Outer membrane protein W, a β-barrel from Pseudomonadota, posed the problem of recognizing a largely greasy surface. The site was lined with aliphatic and aromatic side chains, which offer plenty of area to bury but few directional interactions to fix a partner in one orientation. All structures and binding outcomes described here were computed, and none was measured.

Target sequence: MKKLLPLMIAAAVTSPFAMAHQAGDILVRGGLAFVSPQESSTPVELEINDNMQLGLTLSYMMTDNWGVELLAATPFSHSVKLGGSEVAKIKHLPPTLMGQYYFGDAQSKVRPYVGIGVNYTTFFDEEGRGALAGTDVKVDDSWGVAGQVGIDMAITDRWFVNGSAWIMDIDTDVHTAIGTINTKVDPMAFMVGVGYRF

Starting minibinder, 81 residues: SEAMIIRMFLDFFGARAGTIKAMIIEIFRLTLLVIGAFTAGDHDRGKEYFDQLEEAEEDFIDYMEEKSEEFEAEVEEAESQ

Predicted structure:
Amino acid sequence: MKKLLPLMIAAAVTSPFAMAHQAGDILVRGGLAFVSPQESSTPVELEINDNMQLGLTLSYMMTDNWGVELLAATPFSHSVKLGGSEVAKIKHLPPTLMGQYYFGDAQSKVRPYVGIGVNYTTFFDEEGRGALAGTDVKVDDSWGVAGQVGIDMAITDRWFVNGSAWIMDIDTDVHTAIGTINTKVDPMAFMVGVGYRF
Amino acid sequence: SEAMIIRMFLDFFGARAGTIKAMIIEIFRLTLLVIGAFTAGDHDRGKEYFDQLEEAEEDFIDYMEEKSEEFEAEVEEAESQ
């Protein structure tokens, strides 16, 4: 099973099928999402780890070229560090709504796409650790702009492979017993996976 | 053969696509309910929907793990034939 995704990509490259997304289609994509925060913060420097997890998207094709996509992922649990030592553990849920333009047409085997949208990120289960153990930690909700690029390549009339990348503006304040830390999370995310067209 | 395995994958998970779709739609439905509740300031309802979302995500992951194991067993049986 570990080689299945590379094999499906190879199958898509060599397949003669040219069935692609058309108006009315519902697309589900699932895969491995690698999320890399590009964090910065003031007045102190917080560090947020990279993570790899399940990525899921649900898309609807309004026309053969225009779609909307909702990105979900499992709630991320992140270690937040100060000077290399963990000071908090948090969970967040970053739903993202994208408007998308798909290049090509309904008969194109390869459908590159671009998208722009909005991210809403809510944080919860904040827990102080290390030097902040036993104190309150809270992280404000965030609204931001998201951008994406991606490519879908048909395997059959219903299955396709997907590769995609996102950038998201996530800017929030971290409230601690020692003060408020303005934090830009600003993750980049990469996904490789498979999709199904209903 | 590798071509056989790819065909088996597409057939196996294609037959289960309806169930997978329903589970994923439930995850997205609950995600929207969480957003709606927290943005409306209804913290208690937001937490309730979030707990349901976590359960739905766990159910989906469990389903996919179970079906992946069943698929691997079918591949092993086919390769031993």

The binder met the target with two helices. Helix 1 ran from the target's N-terminal helix, past target Trp159 and across the barrel strands to target Tyr120 and Thr122. Helix 2 lay alongside, adding nonpolar contacts and a salt bridge from binder Glu54 to target Lys91. Each mutant was made from and compared with the reference, meaning the best design so far, which at first was this starting design.

F13V made predicted binding far weaker. Binder Phe13, in helix 1, had rested against target Trp159, and with valine the binder could not be placed reliably. A short, branched side chain probably could not replace the broad contact between aromatic rings. Phe13 was kept.

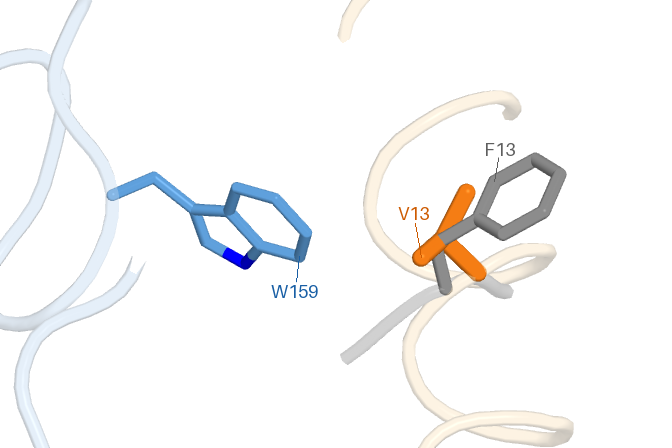
F13V beside target Trp159, with the old side chain in gray, the new one in orange and the target in blue. Throughout, dashed lines are the polar contacts of just the one model drawn; some don't hold up in repeat predictions, and the text doesn't count them.

D62E left the modelled interaction essentially unchanged. Neither acid at this helix 2 position touched the target consistently, so the extra methylene apparently had little to act on. Elsewhere, binder Phe38 picked up a contact with target Phe124. The reference stayed as it was.

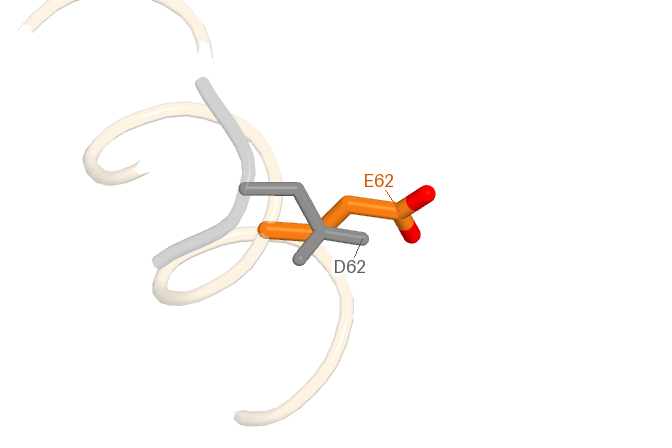
D62E, with no target residue near enough to be drawn.

With A17Y, the design was far less likely to bind, by the model. Binder Ala17, in helix 1, had tucked its methyl group against target Tyr196 and Phe198, whereas the mutant yielded no dependable complex. A phenol ring may have been too bulky for so close an approach, and the substitution was dropped.

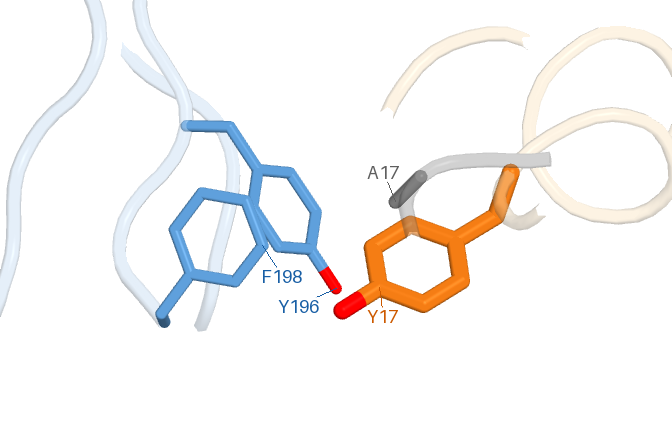
A17Y with target Tyr196 and Phe198.

I61M was expected neither to help nor to hurt. In helix 2, binder Ile61 had only grazed target Leu54 and Thr74, while methionine settled against Leu54. Binder Leu10 also reached target Met8, but binder Ile24 lost target Leu56. These shifts may have offset one another, and Ile61 remained.

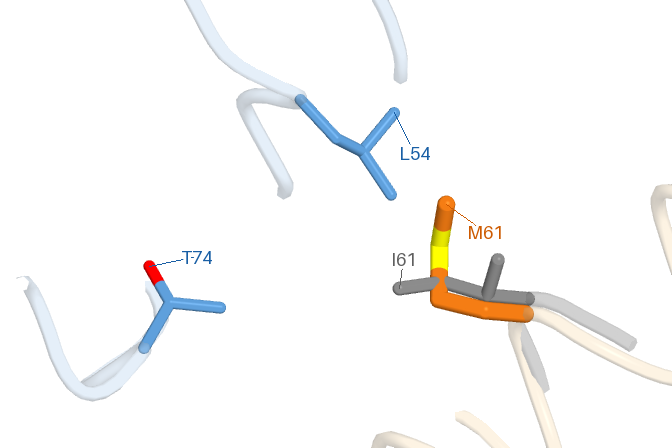
I61M with target Leu54 and Thr74.

I5V/F13L/A17F/F28Q was expected to reduce affinity greatly. No trustworthy binding geometry emerged. In the reference, binder Ile5 had merely brushed target Leu4, but binder Phe28, midway along helix 1, had covered a patch including target Thr57, Leu58, Leu70, Leu71 and Ala72. A polar amide on that patch, the loss of the Phe13 ring and added bulk at position 17 were all plausible causes, which this mutant could not separate. None of the substitutions was retained.

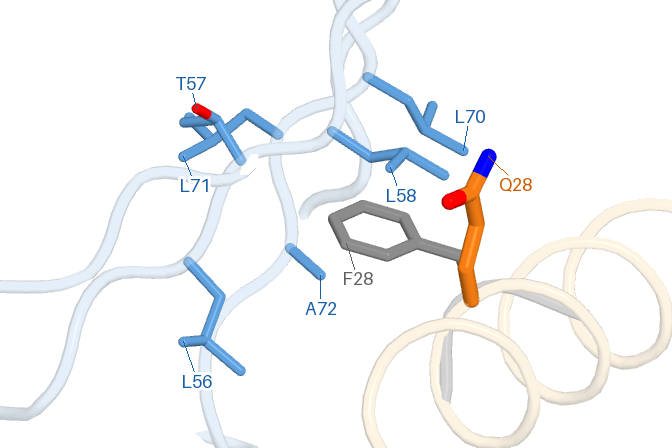
F28Q, laid onto the earlier design's pose, with target Leu56, Thr57, Leu58, Leu70, Leu71 and Ala72.

Predicted binding held about steady with E2D. Near the start of helix 1, binder Glu2 and its shorter replacement both lay against target Leu7. Charge and contact were preserved, suggesting that the length of the acid mattered little. The reference kept Glu2.

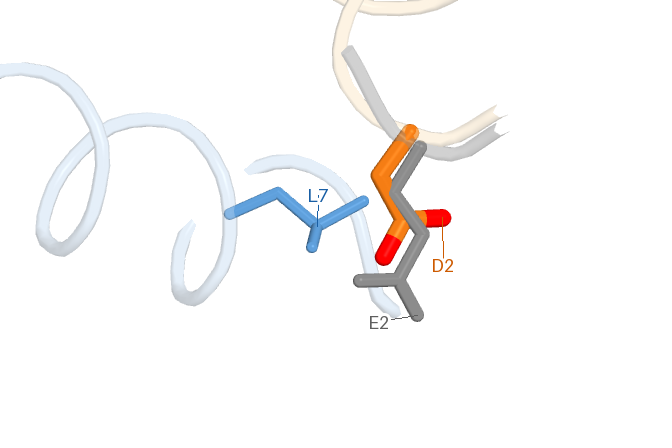
E2D next to target Leu7.

The modelled interaction got much weaker with F9V/L10M/F28V/E72W. Binder Phe9 had bridged target Leu4, Met8 and Trp159, and binder Leu10 had touched Trp159 and hydrogen-bonded to it through the backbone. Binder Phe28 had covered the patch around target Leu70, and Glu72, in helix 2, had met target Met1. The mutant's position on the target was uncertain. Trading both phenyl rings for valines probably removed important packing, though no single substitution could be blamed. The set was discarded.

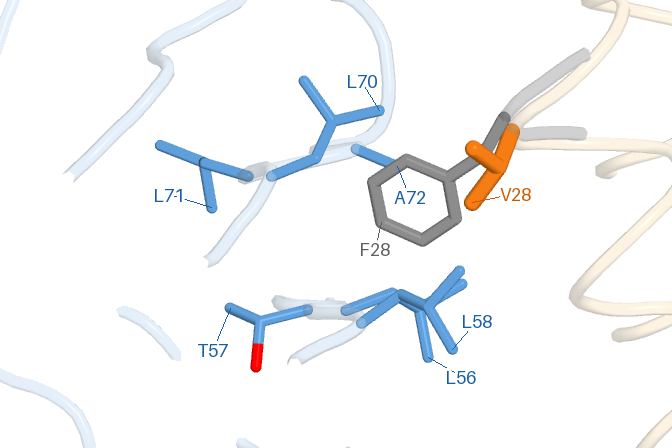
F28V with target Leu56, Thr57, Leu58, Leu70, Leu71 and Ala72.

I35V was expected to enhance affinity. At binder position 35 in helix 1, valine sat against target Pro95 and Tyr120 just as isoleucine had, and binder Phe38 gained a contact with target Phe124. Trimming a methyl group may have let the helix seat more comfortably. The added contact alone was a poor explanation, since it had also appeared with D62E. This mutant became the reference.

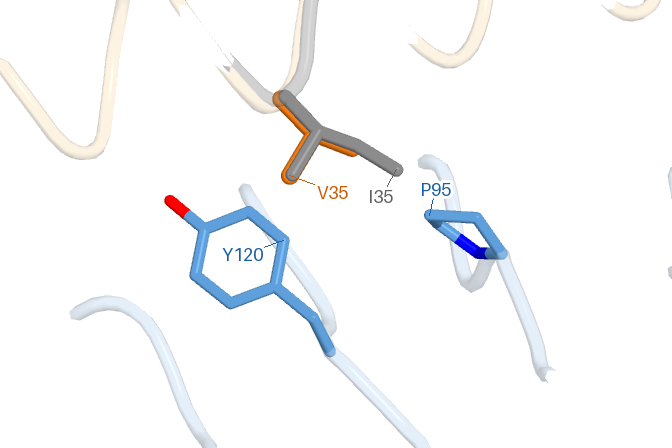
I35V with target Pro95 and Tyr120.

A17L weakened predicted binding. Leucine kept the binder's contact with target Tyr196 but exchanged target Phe198 for Trp159. Together with A17Y, this suggested that space at position 17 was limited, even for a nonpolar side chain. The I35V design remained the reference.

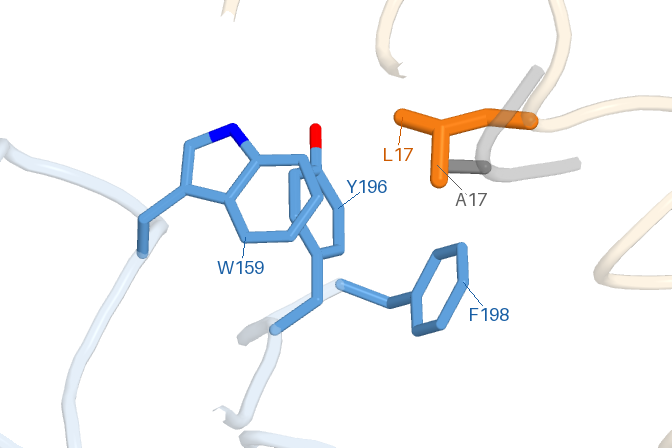
A17L among target Trp159, Tyr196 and Phe198.

After K47R, the modelled interaction got stronger. Binder Lys47, in helix 2, had formed a salt bridge with Asp125 in a target loop, and arginine made the same pairing. Its longer reach and planar guanidinium group might have suited the carboxylate better, but the contacts themselves did not explain the gain. Arg47 joined Val35 in the reference.

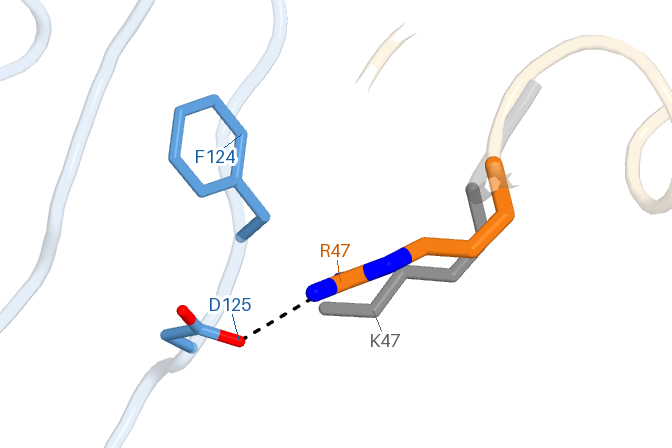
K47R with target Phe124 and Asp125.

F38K made predicted binding far stronger. Binder Phe38, late in helix 1, had leaned on target Thr122. Lysine lay along target Tyr120, Thr122 and Phe124 and also formed a hydrogen bond to Thr122. Its flexible methylene chain probably supplied nonpolar packing, while its amine offered a polar interaction unavailable to a phenyl ring. Lys38 was carried forward.

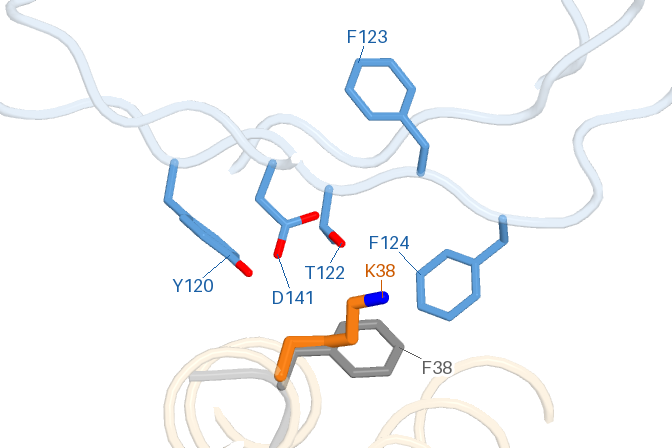
F38K with target Tyr120, Thr122, Phe123, Phe124 and Asp141.

I6L/T31V/R47K/F50M was about as likely to bind as the reference, by the model. In helix 1, binder Leu6 kept target Leu7 but lost Ala11, and binder Val31 kept target Pro95 but lost Leu93. In helix 2, Met50 retained the phenylalanine's contacts with target Pro75, Lys91 and Phe124 and added Leu93. Binder Lys47 still paired with target Asp125 but came near the positive charge of target Lys91, while binder Lys38 gained a hydrogen bond to the backbone of target Phe123. Gains may have masked the cost of giving up arginine. The reference was unchanged.

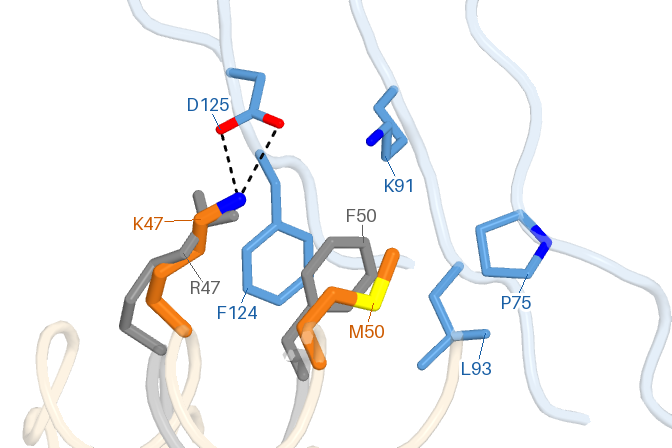
F50M and R47K with target Pro75, Lys91, Leu93, Phe124 and Asp125.

F28M made no clear difference to predicted affinity. Methionine covered target Leu56, Thr57, Leu58, Leu70 and Ala72, losing only Leu71, and binder Lys21 gained a contact with target Val28. The patch therefore seemed to accept a long, flexible nonpolar chain in place of a ring. The reference kept phenylalanine.

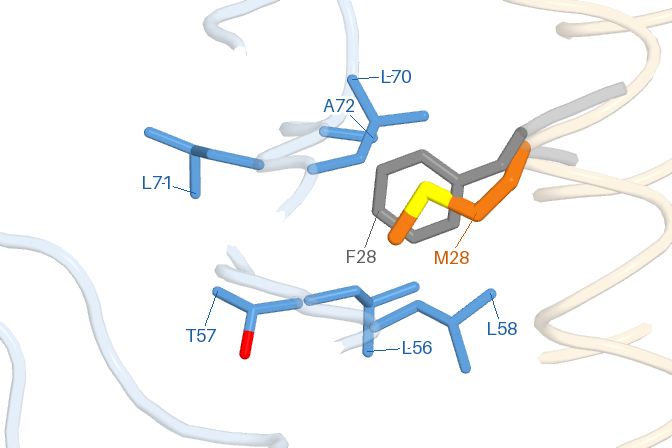
F28M over target Leu56, Thr57, Leu58, Leu70, Leu71 and Ala72.

E2I/F9V/V35W/R47H was expected to hurt binding. Binder Ile2 and Val9 had no lasting contact with the target, binder Ile6 came away from target Leu7, and binder Glu72 left target Met1. Binder Trp35 added target Leu97 and Trp143 to Pro95 and Tyr120, while binder His47 touched target Phe124 and replaced the Asp125 salt bridge with a hydrogen bond. Losses at the target's N-terminal helix and at the ion pair may have outweighed any benefit from tryptophan, but the individual effects were unresolved. The mutant was set aside.

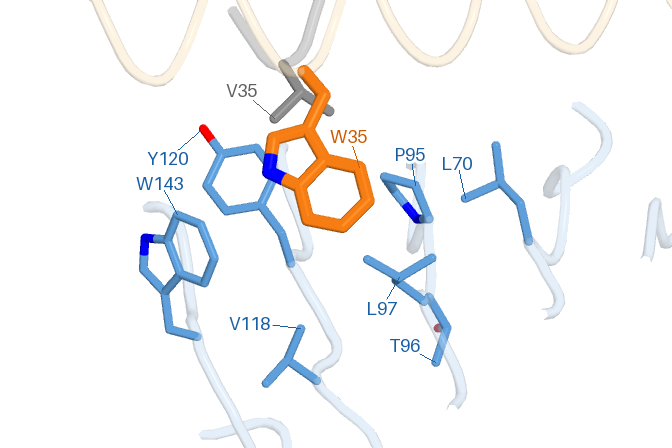
V35W with target Leu70, Pro95, Thr96, Leu97, Val118, Tyr120 and Trp143.

With I6L/I24V/I25V/F28M, the design was more likely to bind, by the model. All these substitutions lay in helix 1. Binder Leu6 kept target Leu7 but lost Ala11, binder Val24 preserved the contacts with target Val28 and Leu56, and binder Val25 only skimmed target Leu58, where isoleucine had packed. Binder Met28 again covered its patch except for Leu71, and binder Lys21 again reached target Val28. Since F28M alone had been neutral, the gain presumably involved the other substitutions or their combination, but the contacts did not reveal how. This mutant became the reference.

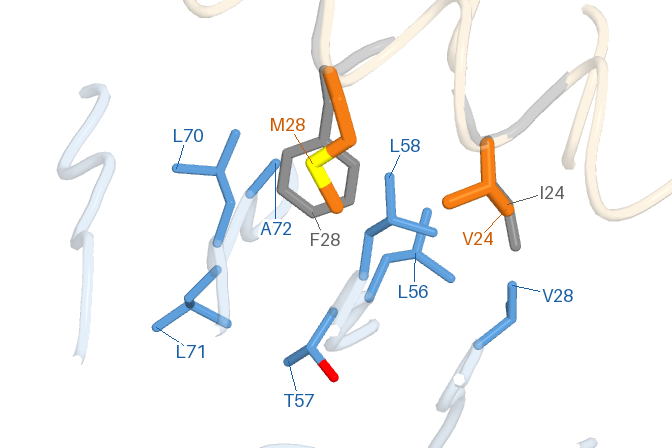
F28M and I24V with target Val28, Leu56, Thr57, Leu58, Leu70, Leu71 and Ala72.

The best design overall carried I6L/I24V/I25V/F28M/I35V/F38K/K47R. Its interface was modelled with confidence, and its predicted binding was far stronger than that of the start.

Final sequence: SEAMILRMFLDFFGARAGTIKAMVVEIMRLTLLVVGAKTAGDHDRGREYFDQLEEAEEDFIDYMEEKSEEFEAEVEEAESQ

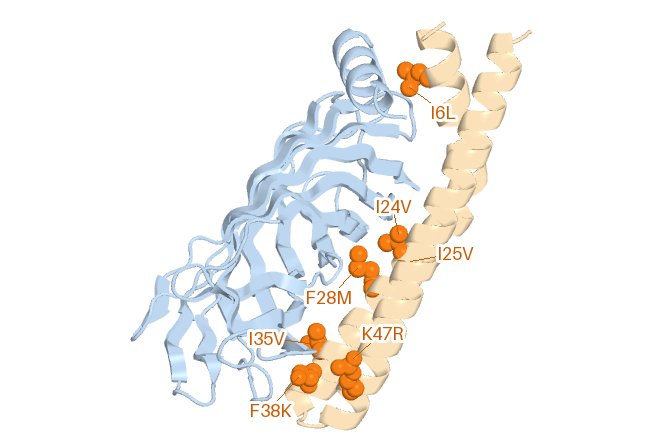
The whole final complex, with the target in pale blue, the binder in pale orange and the side chains that differ from the start as orange spheres.

Taken together, the predictions favored a long nonpolar face with well-placed polar groups at one end. On the nonpolar face, they favored an aromatic ring at binder position 13 against target Trp159, a small alanine at 17 against target Tyr196 and Phe198, phenylalanine or methionine at 28 over the leucine-rich patch, and a compact valine at 35 beside target Pro95. Binder Phe9 also appeared worth keeping against the target's N-terminal helix, although it was changed only in combination. At the polar end, they favored lysine at binder position 38, packing on and hydrogen-bonding to target Thr122, and arginine at 47 opposite target Asp125. The predictions argued against bulk at 17 and valine at 13 and, less certainly because other substitutions came with them, against valine at 9 and a short or polar side chain at 28.